The surface this binder covers is mostly helical, with a loop carrying a cysteine and a proline at one side. It offers hydrophobic side chains (valine, leucine, methionine and phenylalanine) alongside positively charged arginines and a lysine. It belongs to a bacterial UPF0033 domain-containing protein, and the binder is a 77-residue miniprotein.

Target sequence: MSSDRIVDARGLSCPQPVLMTRRALEESGDLPLTVLVSTVTSRENVIRFGTSKGLKVSFEETPEGDFRVTFSR

Starting binder: SEDHEPVDWNFVDFIEADRIIERIEREVTAEFAAAGLSPSMSPAIERAIFMEVARRVQRELVRRVRRKKAALGLHNQ

In silico complex, binder last:
């Protein structure tokens, strides 16, 4: 059981963070899945994508100023 | 110029976008396979496929968002 799945999309430009998130969900339905992004814009886009897939979504800001977006059932 | 414009995801229909991404993934993967290249061969090939998919997805979604914004009377910010 992969309970520590992390996708690192920091520093990537549109639409790469969303595409990486999509690929991770296609590779495995295992949750939770955490996506790292560097900007508020990428955070919001990844959140919208996960929400469109029916997932519960939360996020937190890291000490470095990045964001961790977490998807769950 | 569409290659440089970011996608405004606020105007993206995700059901439609999902179908577009799937089609482009199949097309790019098949083009690489026809050249004898598979993502399992190396991280560089996997990244090249991902980058080409991303480029085509951006182009297609930018066009669709532009059309949606024009239909709604919105200006490109």
């Amino acid at each position: 059981m992969s309970s520590d799945r992390i996708v690192d999309a920091r520093g990537l430009s549109c639409p790469q963070p969303v595409l990486m998130t999509r690929r991770a969900l296609e590779e495995s339905g295992d949750l939770p899945l955490t996506v790292l992004v560097s900007t508020v814009t990428s955070r919001e886009n990844v959140i919208r994508f996960g929400t469109s897939k029916g997932l519960k979504v939360s996020f937190e800001e890291t000490p470095e100023g990045d964001f961790r977006v977490t998807f769950s059932r | 110029s569409e290659d440089h414009e970011p996608v405004d995801w606020n105007f993206v229909d995700f059901i439609e976008a999902d179908r577009i991404i799937e089609r482009i993934e199949r097309e790019v993967t098949a083009e690489f396979a026809a050249a004898g290249l598979s993502p399992s061969m190396s991280p560089a090939i996997e990244r090249a496929i991902f980058m080409e998919v991303a480029r085509r997805v951006q182009r297609e979604l930018v066009r669709r968002v532009r059309r949606k914004k024009a239909a709604l009377g919105l200006h490109n910010q």

Every structure and outcome here is computed, so take them as plausible predictions that no experiment has checked. Each round modifies the best design so far, which I call the reference.

## Round 1: I21 and E46

Is the pair of binder substitutions I21->V and E46->G affinity-enhancing, affinity-reducing or neutral? It is predicted to reduce affinity, so the starting design remains the reference.

I21, in the binder's first helix, rests against target L19 and R22, and the smaller valine keeps those partners. E46, in the second helix, forms a salt bridge with target R23 that glycine cannot make. Binder V57 picks up target L19, but apparently this does not compensate. The lost bridge, the trimmed side chain or glycine's poor fit in helices could each contribute.

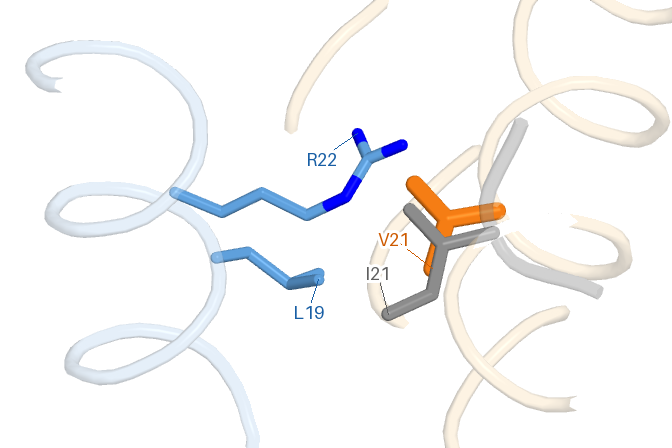
I21->V beside target L19 and R22, with the old side chain in gray, the new one in orange and target residues in blue. Throughout, dashed lines are the polar contacts of just the one model drawn; only those that persist from model to model count as bonds in the text.

## Round 2: F50

Where does the F50->Y variant land relative to the reference? Far below it, according to the prediction.

Binder F50 reaches from the second helix to target Q16, L19 and M20. Tyrosine adds only a hydroxyl, yet the binder can no longer be placed reliably. A plausible reason is that a polar group is costly to bury against this largely greasy patch.

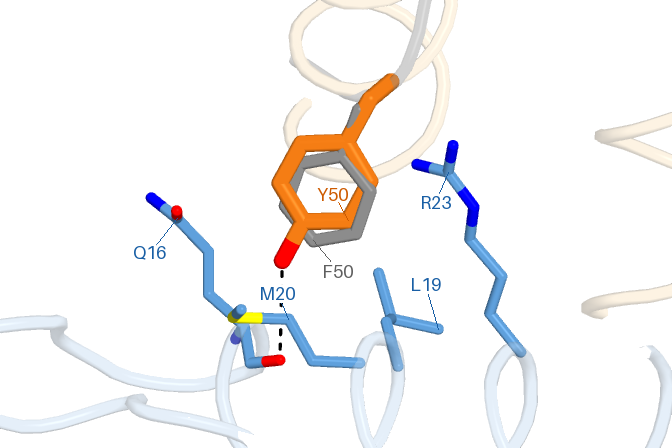
F50->Y with target Q16, L19, M20 and R23.

## Round 3: D18

Would I regret ordering D18->L, binding-wise? Probably, because predicted binding gets much worse.

D18, on the binder's first helix, forms salt bridges with target R22 and K53. Leucine has a similar branched shape but no charge, and the variant has no dependable bound structure. This suggests that those positive residues need a negative partner.

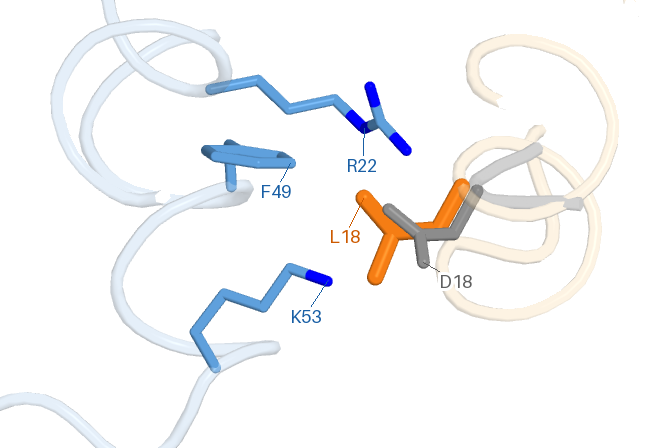
D18->L laid onto the reference pose, near target R22, F49 and K53.

## Round 4: W9

Does W9->Y count as enhancing, reducing or neutral for affinity? The computed effect is a reduction.

W9 sits in the binder's opening loop, lies against target C14, V18 and N45, and makes a backbone hydrogen bond to target R48. Tyrosine holds on to C14 and N45 but loses V18 and the hydrogen bond. Its single ring probably cannot span as much surface as tryptophan's fused rings.

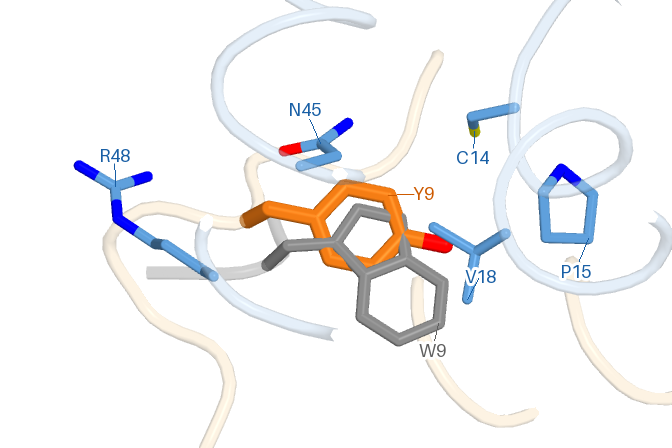
W9->Y among target C14, P15, V18, N45 and R48.

## Round 5: D18 again

Does D18->Q come in above, below or level with the reference? It is predicted to fall far below.

Unlike leucine, glutamine could hydrogen bond with target R22 and K53, the aspartate's partners. Even so, no convincing complex emerges. Polarity alone seems insufficient, which points to aspartate's charge, perhaps together with its short reach.

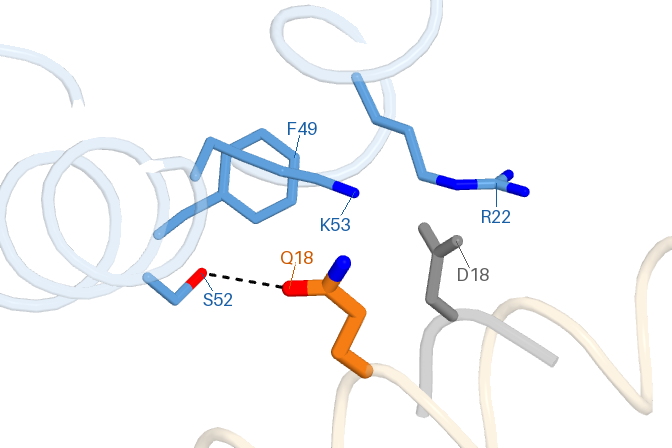
D18->Q with target R22, F49, S52 and K53.

## Round 6: P6 and I21

Is P6->W with I21->Y an order I'd regret? Very likely, as modelled binding drops sharply.

In the reference, binder loop residue P6 touches target C14, while I21 sits against target L19 and R22. With large aromatics at both positions, the binder's placement becomes uncertain. Tyrosine may crowd the interface, or losing proline may loosen the loop, but this round cannot separate the two.

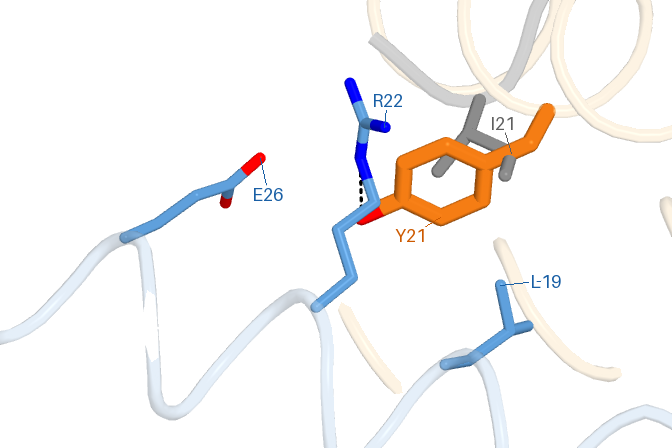
I21->Y near target L19, R22 and E26.

## Round 7: V57

How should we categorise V57->Y: affinity-enhancing, affinity-reducing or neutral? The prediction makes it affinity-reducing.

V57, on the binder's second helix, meets target P15. Tyrosine keeps that contact and also reaches target L19, so the contacts alone do not explain the decline. Touching more of the target does not guarantee a better fit.

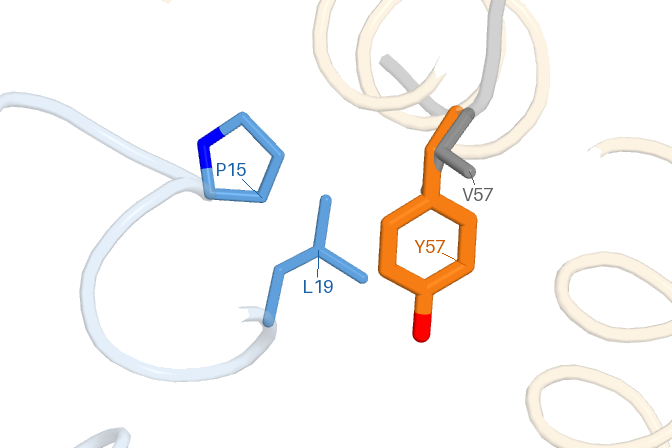
V57->Y beside target P15 and L19.

## Round 8: V57 again

Where does V57->K stand against the reference? Its predicted binding is far weaker.

Valine's contact with target P15 is nonpolar, and with lysine there the binder finds no well-defined position. A long, positive side chain is probably a poor match for a proline ring, especially with target R22 nearby. Together with the tyrosine result, this suggests a preference for something compact and hydrophobic.

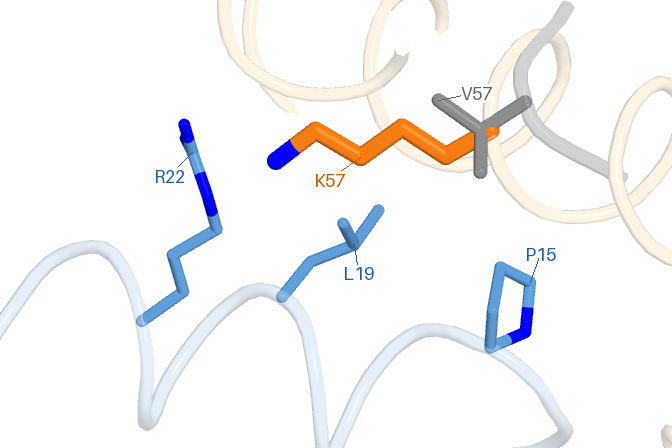
V57->K laid onto the reference pose, with target P15, L19 and R22.

## Round 9: E22

Would I be sorry to have ordered E22->W? Probably, since binding is expected to weaken.

Binder E22, in the first helix, forms a salt bridge with target R22 but also lies near the negative target E26. Tryptophan removes both the attraction and the repulsion, and only grazes R22. The bridge appears to be worth more than the like charge costs.

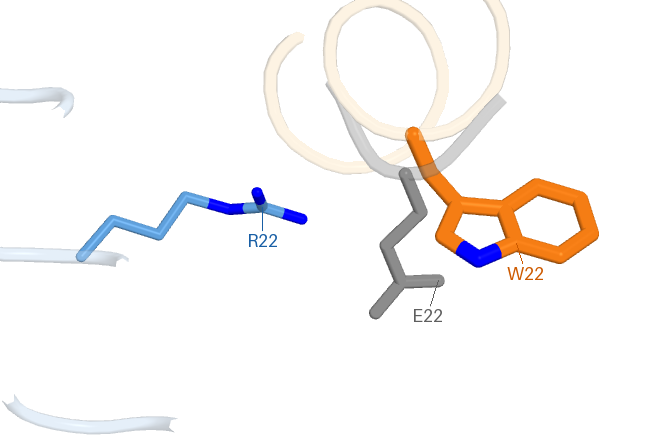
E22->W next to target R22.

## Round 10: H4

Does H4->D raise affinity, lower it or leave it alone? Predicted affinity stays about the same, and the substitution is not kept.

Neither histidine nor aspartate makes a lasting target contact from this spot in the binder's opening loop. The backbone hydrogen bond between binder W9 and target R48 disappears with little consequence, hinting that lost packing mattered more in round 4.

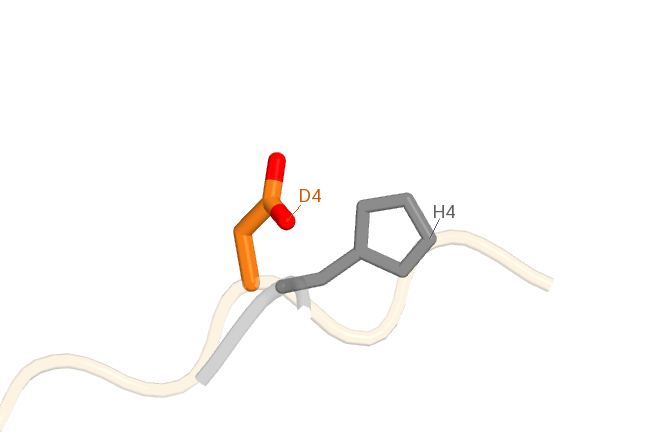
H4->D, with no target residue close enough to draw.

## Round 11: V7 and D18

Where does V7->I combined with D18->Q land? Far below the reference in predicted binding.

Binder V7 is a loop residue lying against target C14, and isoleucine enlarges it modestly. The variant gives no trustworthy bound arrangement. D18->Q does the same by itself, so losing the charge that faces target R22 and K53 is a sufficient explanation, and isoleucine offers no rescue.

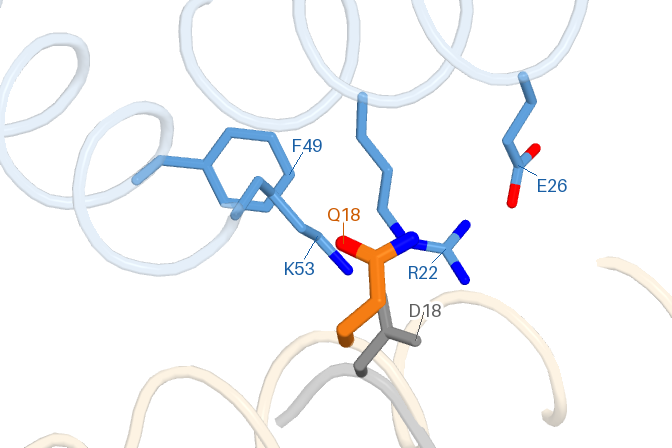
D18->Q laid onto the reference pose, near target R22, E26, F49 and K53.

## Round 12: E25

Is E25->D something I'd regret ordering? No, predicted binding improves greatly, and this variant becomes the reference.

Binder E25, on the first helix, forms a salt bridge with target R22 and sits near target E26. Aspartate, one carbon shorter, gives up the bridge and remains near the like charge, so the local contacts do not explain the gain.

Elsewhere, binder V12 gains a backbone hydrogen bond to target R48, binder F14 meets target N45, and binder D18 settles against target F49, while binder Q58 eases away from target P15. The shorter side chain may let the whole binder seat itself better.

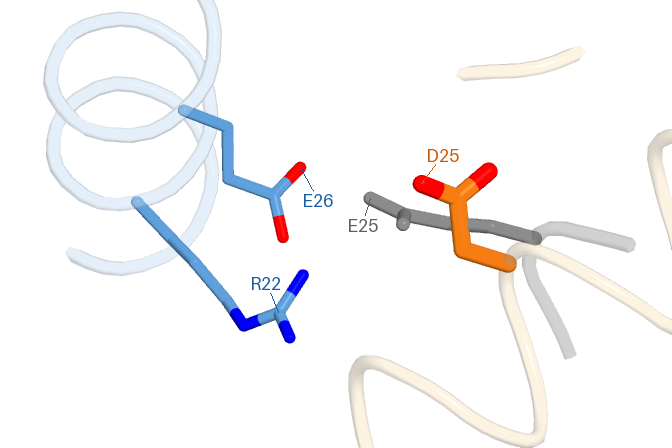
E25->D with target R22 and E26.

## Round 13: D18 and I21

With D25 now in the binder, is D18->Q plus I21->Y enhancing, reducing or neutral? It reduces computed affinity, and neither substitution is kept.

The binder adopts a different pose. Its residue 18 leaves target R22, K53 and F49 to hydrogen bond with Q16 and touch L19, while its residue 21 moves from target L19 and R22 to P15. The original pair probably helps hold the first helix in register, though their separate roles are not resolved here.

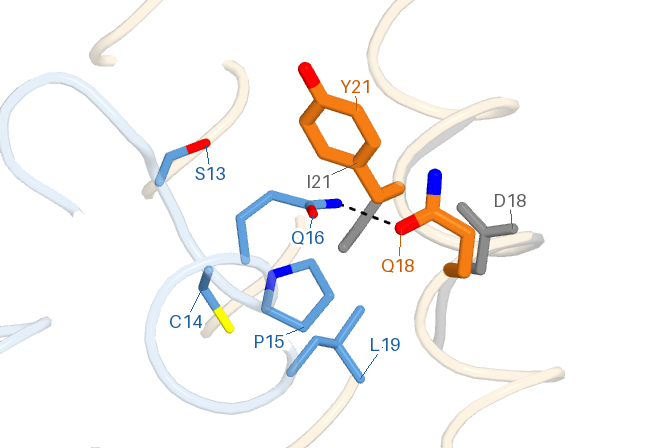
D18->Q and I21->Y, with the old binder laid onto the new pose, near target S13, C14, P15, Q16 and L19.

## Round 14: F14 and E22

Does F14->Y with E22->D finish above, below or on par with the reference? The prediction puts it far below.

Both sit in the binder's first helix, where F14 nestles against target N45, R48 and F49, and E22 leans on target R22 and pairs with its charge. The variant cannot be positioned with confidence. The added hydroxyl may not fit, or the shorter acid may not reach, so even conservative substitutions carry risk.

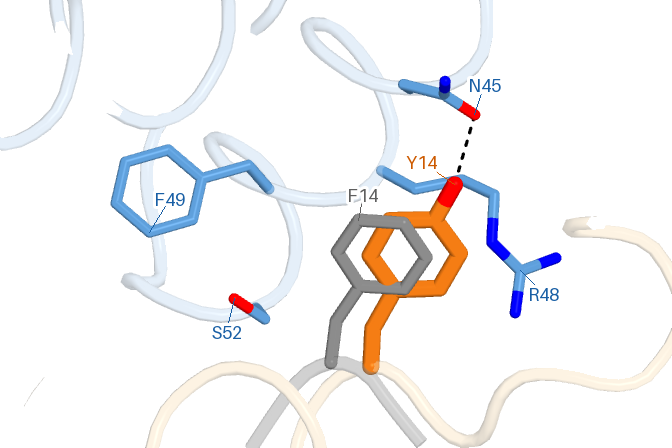
F14->Y among target N45, R48, F49 and S52.

## Round 15: A17 and Q58

Would ordering A17->L with Q58->N leave me with regrets? No, it is predicted to improve binding, and both substitutions join D25 in the new reference.

A17, in the binder's first helix, has no persistent target contact, whereas leucine just brushes target V18. In the second helix, asparagine skims target C14 and P15 much as glutamine does. Binder M51 also gains contact with target Q16. Subtly better packing could explain the result, but neither substitution can take the credit alone.

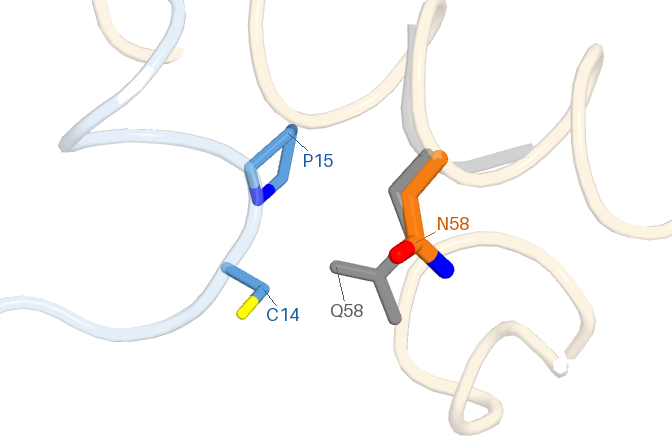
Q58->N beside target C14 and P15.

## Round 16: I15 and F50

Which category fits I15->A with F50->Y: enhancing, reducing or neutral? Predicted affinity is reduced, so the reference stands.

Binder position 15, in the first helix, hardly reaches target S52 with either side chain. At binder position 50, tyrosine keeps target L19 and M20 but trades Q16 for R23. As in round 2, the hydroxyl may suit this patch poorly, although here the binder keeps a defined pose and the alanine may also contribute.

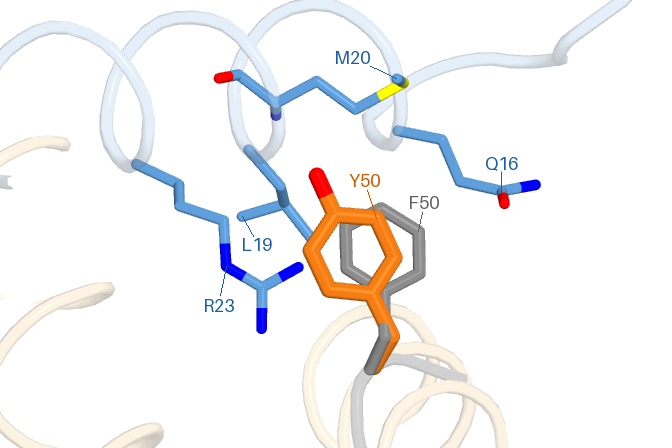
F50->Y against target Q16, L19, M20 and R23.

## What this target wants

The best design comes from round 15 and carries A17->L, E25->D and Q58->N. It is predicted to bind far better than the starting design, with a confidently modelled interface.

Final binder: SEDHEPVDWNFVDFIELDRIIERIDREVTAEFAAAGLSPSMSPAIERAIFMEVARRVNRELVRRVRRKKAALGLHNQ

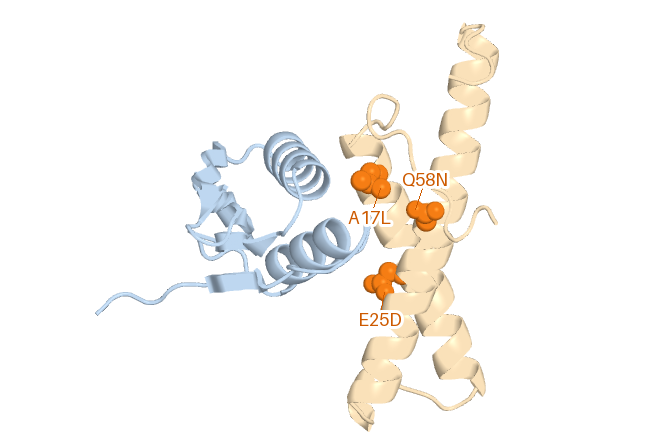
The final complex, with the target in pale blue, the binder in pale orange and the side chains changed from the start as orange spheres.

The predictions favor aromatic anchors on the binder: W9 against target C14, P15 and N45, F14 against target N45, R48 and F49, and F50 against target Q16, L19 and M20. Aliphatic side chains fill in around them, with binder I21 and V53 on target L19, binder V57 on target P15, and binder M51 on target Q16. Binder W9 and V12 add backbone hydrogen bonds to target R48.

They also favor acids facing the target's positive residues, most clearly binder D18 with target R22 and K53, while binder E46 pairs with target R23. At binder position 25, aspartate is preferred even though glutamate makes a salt bridge, and L17 and N58 are favored as a pair.

On the binder, the predictions argue against neutralising D18, shrinking W9, replacing E22 with tryptophan, adding a hydroxyl to F50, or putting a bulky or positive side chain at position 57. Tyrosine at 14 or 21 and glycine at 46 also look risky, though they appear only alongside other substitutions.